A minibinder against a Bacteroidales acyl-CoA thioesterase

The binder covers a surface formed by a helix near the target's C-terminus, the end of a second helix and the loops beside them, where hydrophobic and polar side chains lie close together. The target is an acyl-CoA thioesterase from a Bacteroidales bacterium, and the binder is a 74-residue miniprotein.

Target sequence: MDTSNYVFKHHYPVQVRMTDLDPVGHVNNGIQLSYYDLGRLNYLETLQNKKIDWNEIDMVIVHIACDFVDSIYFYDKIVVETKVLEIGNKSVKMLQRIVNSETNEIKSTCYSVMAGYDKDNNSSKQILEAFKQQVCLFEEGD

Starting binder sequence: GKKVRYNFAAQYDKETNIVTVWLMRKVEGEPYSKSVARLEYDYDEEWDEMVEDLSEKLGESKEEVEEKIREKIQ

Computed backbone of the complex, before any changes:
Amino acid sequence: MDTSNYVFKHHYPVQVRMTDLDPVGHVNNGIQLSYYDLGRLNYLETLQNKKIDWNEIDMVIVHIACDFVDSIYFYDKIVVETKVLEIGNKSVKMLQRIVNSETNEIKSTCYSVMAGYDKDNNSSKQILEAFKQQVCLFEEGD
Amino acid sequence: GKKVRYNFAAQYDKETNIVTVWLMRKVEGEPYSKSVARLEYDYDEEWDEMVEDLSEKLGESKEEVEEKIREKIQ
Repeated sequence: MDTSNYVFKHHYPVQVRMTDLDPVGHVNNGIQLSYYDLGRLNYLETLQNKKIDWNEIDMVIVHIACDFVDSIYFYDKIVVETKVLEIGNKSVKMLQRIVNSETNEIKSTCYSVMAGYDKDNNSSKQILEAFKQQVCLFEEGD
Repeated sequence: GKKVRYNFAAQYDKETNIVTVWLMRKVEGEPYSKSVARLEYDYDEEWDEMVEDLSEKLGESKEEVEEKIREKIQ
């Protein structure tokens, strides 16, 4: 996915661990999904100024699609950049990318969809209006 | 010193009759606004207190703030 036309305001540094590497010394593609999870979590915690409460989860990932563009090496300084693309009635569409912060090279991109989740009824639910408002203030600046 | 602006997000829960307000702060030179406080007000008993608190924090008239609250909690 081409991300060059989007502005990313949220950046989350991630340390590459030796155990993240495949036999040829590159970060395993599957491990990059865990980096995206960290970025997404930090985005949400930053937006709400609140650590996640695992007993009160109200959104769940229902779709992830990644493009792996360039290899990530152990000493690369990488950041996960995260933004919300669209908020529907019961869904949040997000775009993320991993970038080398020193070279500005895009290493991979990730598109994901979260669905509103009612834990007590194990069913979908509407995205809260306050969440939509917070995202608007975050992404638009004013 | 850097300029600071406030805005807010709001949610009304008719089951509890509580309005929750997230105070959002933008600091000049930082890339995004973020929540700095979470406040709860009873819709019937604390409406005027909520309007006054937000009017003071935003530096806007009570009339302007009340209109914004009603738009956000529709």

At the start, the binder's first strand runs along the target's 129–138 helix, with N7 against target L137 and Q11 hydrogen bonding to the backbone of target E129 and A130. Binder W22 and M24, on the second strand, rest on the same helix, while binder Y32 and S35 reach toward target T46 and N49. Each step mutates the incumbent, the best design so far, and is compared with it. All structures and changes in binding described here come from computer prediction, with no laboratory measurement behind them.

What does N7F, on the binder's first strand, do? The variant is predicted to bind far worse and is dropped. N7 lies against target L137, seemingly a natural partner for phenylalanine, yet the mutant cannot be placed reliably on the target. The ring may be hard to accommodate among its present neighbors.

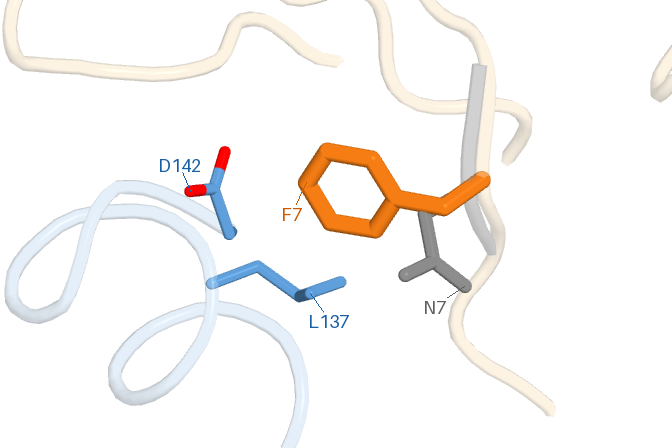
N7F laid onto the incumbent's pose near target L137 and D142, with the old side chain gray, the new one orange and target residues blue. These views use one predicted model apiece and draw its polar contacts as dashes; the text counts only contacts that most of the models share.

How do R5Y, K26E and P31R fare together? The modelled interaction gets weaker, so the incumbent stays. R5 and K26, on the first and second strands, have no consistent target partner, and loop residue P31 only grazes target K9. The variant's pose is uncertain, leaving no way to assign the loss to one mutation.

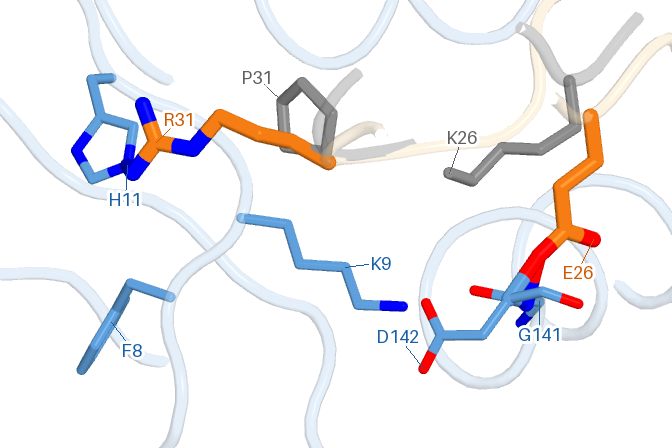
P31R and K26E with target F8, K9, H11, G141 and D142.

What follows from S33P in the loop and S35A on the third strand? This design is predicted to bind far better and becomes the incumbent. S33 only brushes target L137 and F138, whereas proline sits against both. A35 keeps the backbone hydrogen bond to target N49, and binder A9 gains contact with target A130. Proline plausibly stiffens the loop while covering a hydrophobic patch, though the two mutations share the credit.

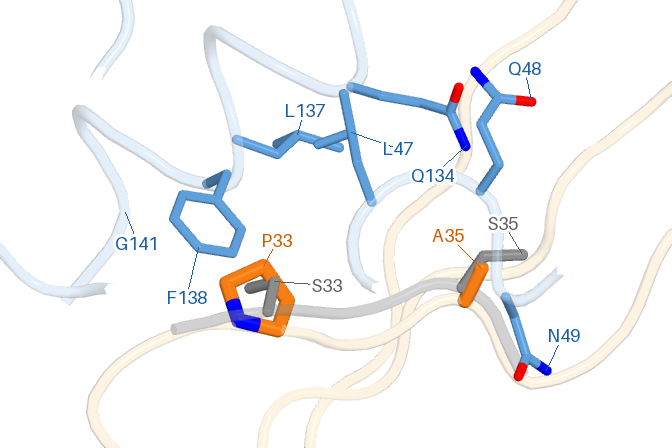
S35A and S33P with target L47, Q48, N49, Q134, L137, F138 and G141.

What is the effect of K26Y on the second strand? Predicted binding is much weaker, and lysine is retained. K26 sits at the fringe, just reaching target D142, and the tyrosine variant has no dependable pose. A positive charge may suit this acidic end of the target, which would also fit the earlier loss involving K26E.

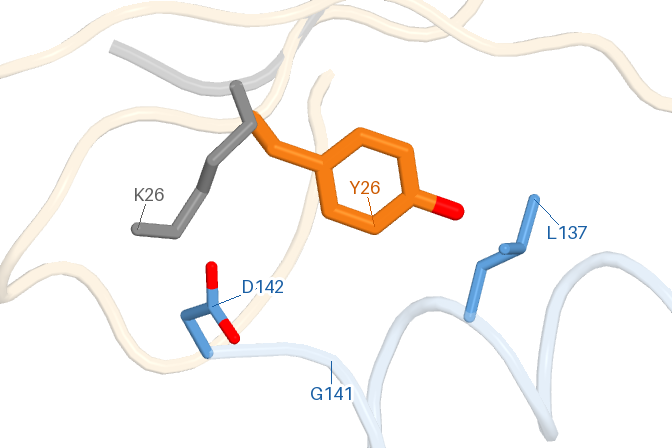
K26Y laid onto the incumbent's pose near target L137, G141 and D142.

How does the combination of A9V, P31G and R38L compare? It is predicted to bind far worse and is set aside. A9, on the first strand, nestles against target A130 and Q134, P31 skims target K9, and R38, on the third strand, has no regular partner. Valine could crowd the helix or glycine could loosen the loop, but the pose is too uncertain to tell.

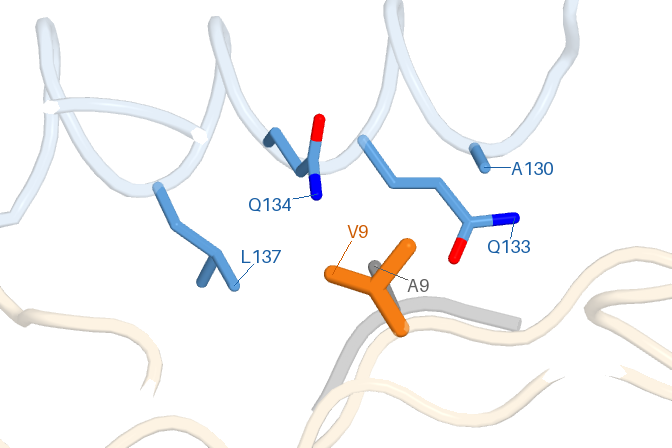
A9V with target A130, Q133, Q134 and L137.

What happens with R5E on the first strand? The modelled interaction gets much weaker, and arginine stays. R5 makes only glancing contact with target D142, yet reversing its charge leaves no convincing complex. Repulsion from that aspartate is a reasonable guess, although so light a contact does not fully explain the loss.

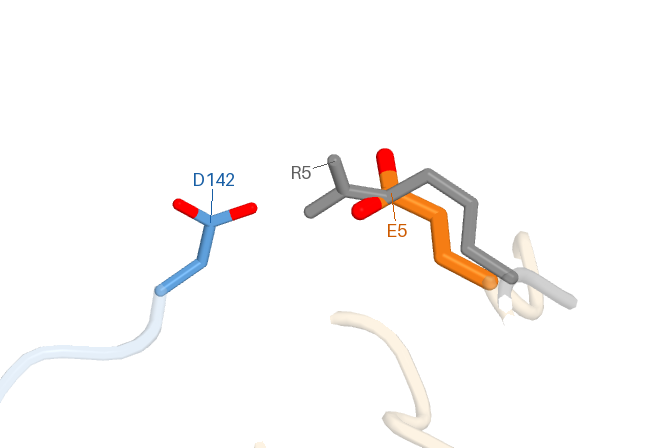
R5E laid onto the incumbent's pose near target D142.

What does P33L do in the loop? The variant is predicted to bind worse, so proline remains. Leucine still meets target L137 but exchanges F138 for G141, and binder A35 picks up target Q48. Hydrophobicity alone seems insufficient here, and proline's compact ring or its restraint on the backbone may be what counts.

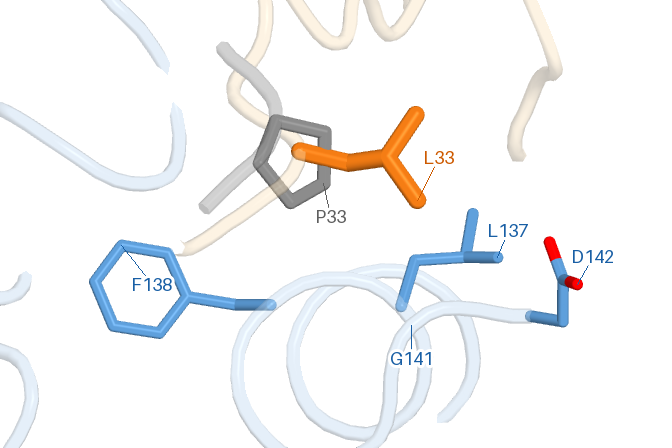
P33L with target L137, F138, G141 and D142.

What comes of pairing A9R with K72H, in the binder's second helix? Predicted binding falls sharply, and neither is kept. A9 fits against target A130 and Q134, while K72 lies on target Q133 and shares a backbone hydrogen bond with it. No trustworthy pose emerges for the variant. Arginine may be too large for alanine's space, or histidine a poor substitute for the flexible lysine.

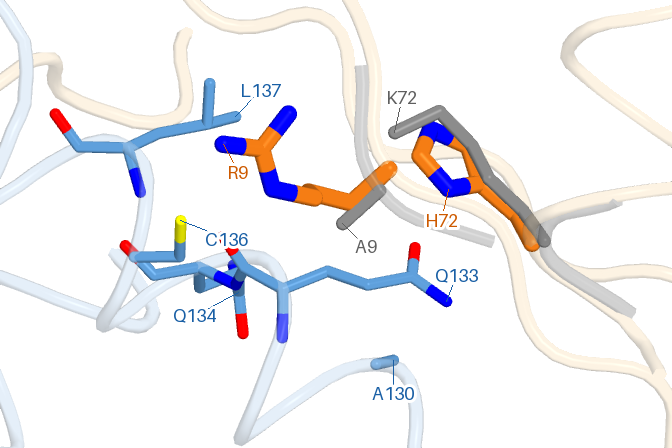
A9R and K72H laid onto the incumbent's pose near target A130, Q133, Q134, C136 and L137.

How does A35N fare on the third strand? The modelled interaction gets stronger, making this the new incumbent. Alanine offers just its backbone hydrogen bond to target N49. Asparagine preserves that bond and also settles against target Q48 and N49. Its amide probably suits these two amide-bearing neighbors while filling space that alanine leaves open.

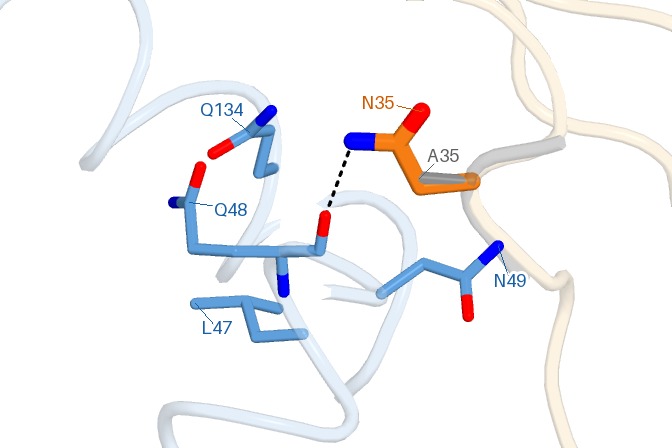
A35N with target L47, Q48, N49 and Q134.

What is the result of N7F with R38L and the loop mutation E46D? The design is predicted to bind far worse and is discarded. Of the three original residues, only N7 has a steady partner, target L137, and the variant finds no reliable placement. This echoes N7F alone, though the other mutations may contribute.

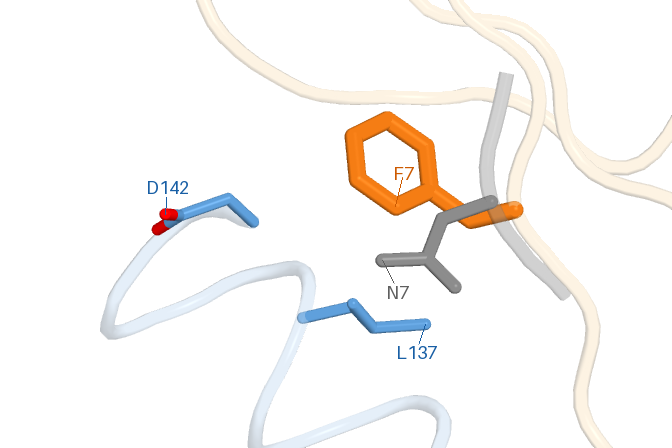
N7F with target L137 and D142.

And N7F with M24Y on the second strand and E64T in the second helix? This variant is predicted to bind better and takes over as incumbent. F7 contacts target L137 and D142. M24 rests only on L137, but tyrosine also lies against target Q134 and hydrogen bonds to it and to the backbone of target L47. Position 64 has no steady target contact either way.

Elsewhere, binder P33 reaches target G141 and binder R38 comes near the like-charged target K50. Binder A9 loses target Q134, binder Y32 loses target K9, and binder N35 gives up its hydrogen bond. Tyrosine's bridging of the two target helices is an attractive explanation, but no mutation is isolated. The effect of N7F appears to depend on its company.

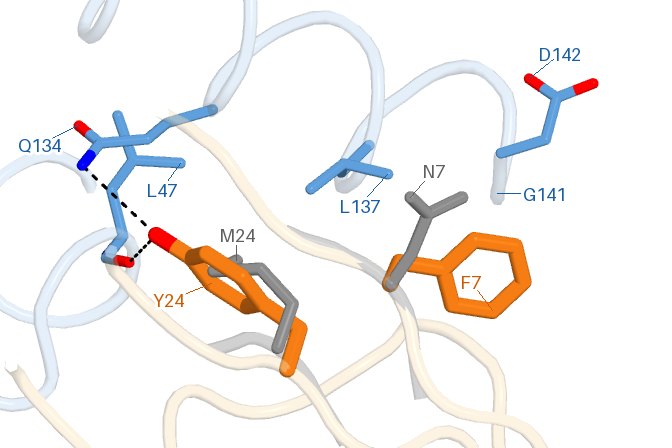
M24Y and N7F with target L47, Q134, L137, G141 and D142.

What does Q11R do on the first strand? The modelled interaction gets far weaker, so glutamine stays. Q11 lies against target L128 and A130 and hydrogen bonds to the backbone of E129 and A130. Arginine loses those bonds and hardly reaches L128 or A130, and added contacts at binder F7 and N35 do not compensate. Exposed backbone NH groups at the start of a helix favor an acceptor, which glutamine supplies and arginine's side chain does not.

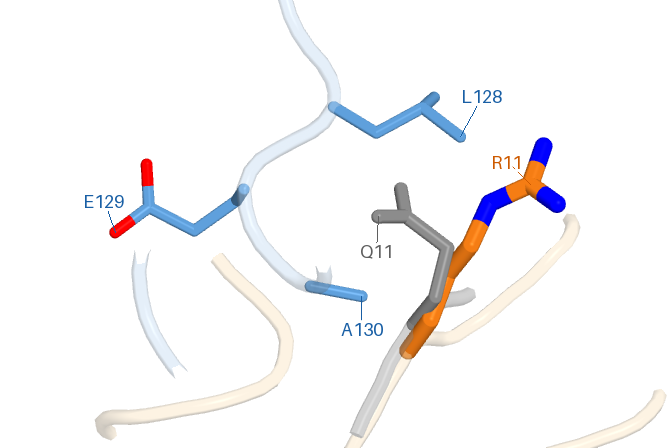
Q11R with target L128, E129 and A130.

How do P31Q and R38D fare together? The pair is predicted to bind far worse and is dropped. In the incumbent, P31 has a backbone hydrogen bond with target K9, and R38 sits close to target K50. Aspartate might be expected to relieve that repulsion, but the variant has no credible pose. Losing proline's rigidity could be responsible, as could the change at position 38.

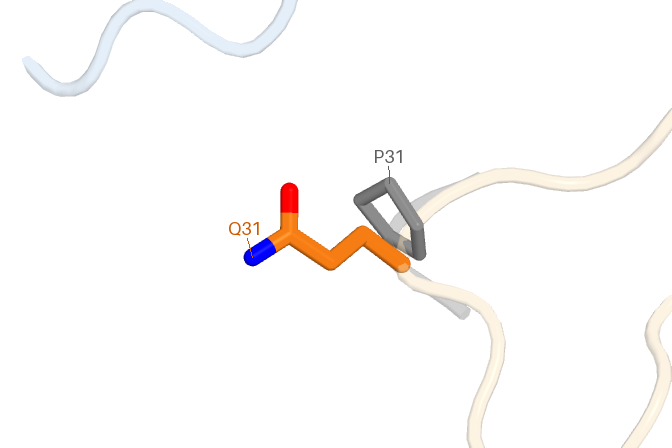
P31Q laid onto the incumbent's pose, with no target residue close enough to be drawn.

What is the effect of N35L on the third strand? Predicted binding weakens, and asparagine is retained. N35 touches target Q48, while leucine touches both Q48 and N49 and restores the backbone hydrogen bond to N49. The added contacts do not explain the result, but a hydrophobic side chain may be a poor match for this polar spot.

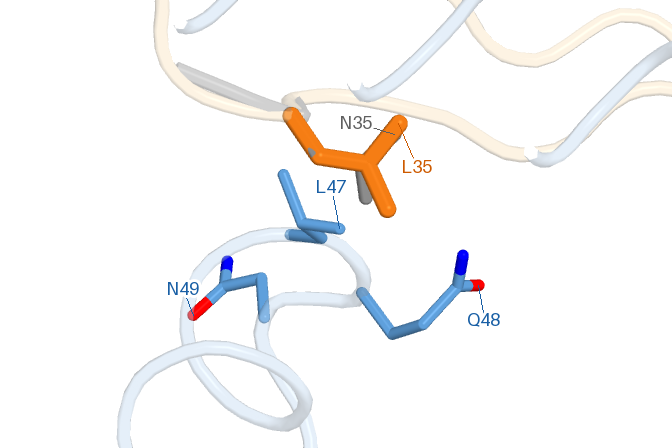
N35L with target L47, Q48 and N49.

What happens when F7V, P31Y and R38E are combined? The modelled interaction gets much weaker, leaving the incumbent in place. E38 forms a salt bridge with target K50, and binder N35 regains its hydrogen bond. However, V7 keeps target L137 without reaching D142, and Y31 loses the backbone bond to target K9. Binder Q11 also loses target L128, and binder Y24 its bond to target Q134. These scattered losses seem to outweigh the favorable charge pair.

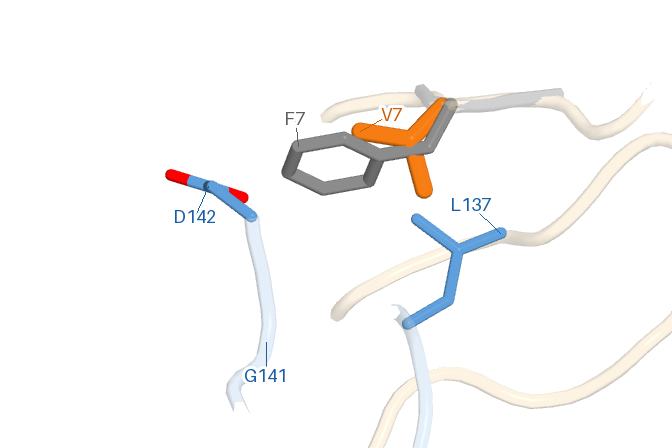
F7V with target L137, G141 and D142.

How does A10V fare on the first strand? The design is predicted to bind better and becomes the incumbent. Alanine and valine make the same backbone hydrogen bond to target Q133, and binder A9 loses its contact with that residue, so the contacts do not account for the gain. Valine favors strand conformations and may steady this part of the binder.

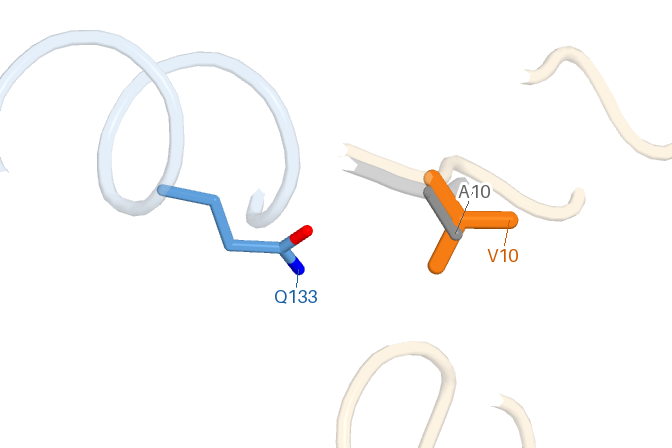
A10V with target Q133.

What does K72A do in the second helix? The modelled interaction gets weaker, so lysine stays. K72 rests on target Q133 and shares a backbone hydrogen bond with it, whereas alanine only grazes E129 and Q133. Although binder A9 recovers Q133, the long lysine side chain appears to help hold this end of the binder against the target.

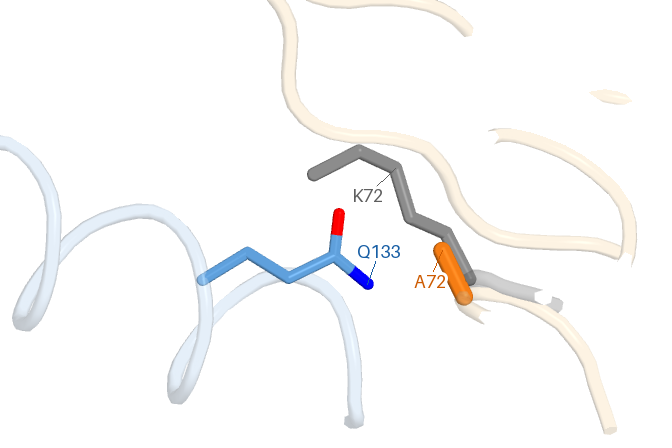
K72A with target Q133.

What comes of F8W on the first strand? The variant is predicted to bind far worse and is not kept. Both rings make only marginal contact with target Q133 and L137, and binder A9 regains Q133. The contacts offer no explanation, though the larger ring might disturb the binder's own packing.

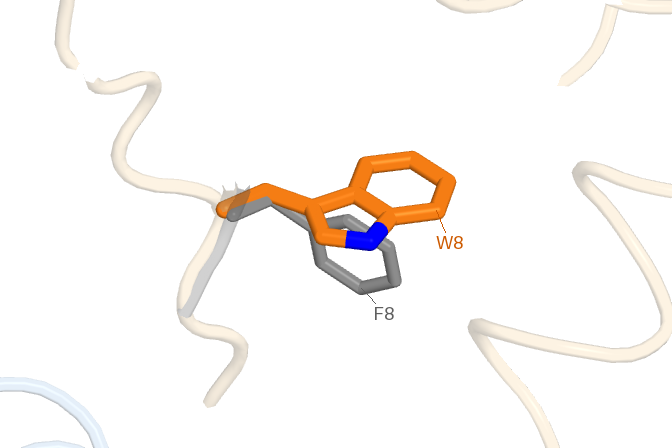
F8W, with no target residue close enough to be drawn.

The best design overall carries N7F, A10V, M24Y, S33P, S35N and E64T. It is predicted to bind far better than the starting design, and its interface is modelled with confidence.

Final binder sequence: GKKVRYFFAVQYDKETNIVTVWLYRKVEGEPYPKNVARLEYDYDEEWDEMVEDLSEKLGESKETVEEKIREKIQ

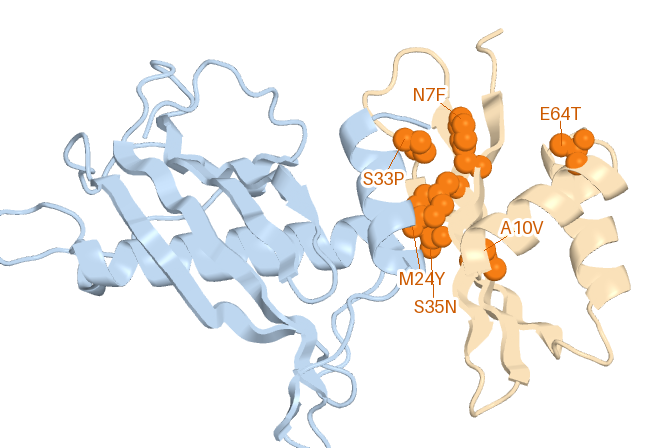
The whole final complex, with the target pale blue, the binder pale orange and side chains that differ from the start as orange spheres.

The predictions favor a binder that grips the target's 129–138 helix and reaches across to target residues 46–49. They favor glutamine at binder position 11 to hydrogen bond to the start of that helix, valine at 10 and lysine at 72 by target Q133, proline at 33 near target G141, and asparagine at 35 beside target Q48 and N49. Binder aromatics cover much of the rest: W22 on target Q48 and A130, Y32 on target T46 and F138, and F7 and Y24 on target L137, with Y24 also bonding to the backbone of target L47. F7 is favored only in designs that also carry Y24 and T64.

The predictions argue against arginine at binder position 11, leucine at 33 or 35, alanine at 72, tryptophan at 8, and giving up the positive charges at 5 and 26 near target D142. Enlarging binder A9 or replacing binder P31 or R38 also accompanies weaker predicted binding, but always alongside other mutations, so those cautions are less certain.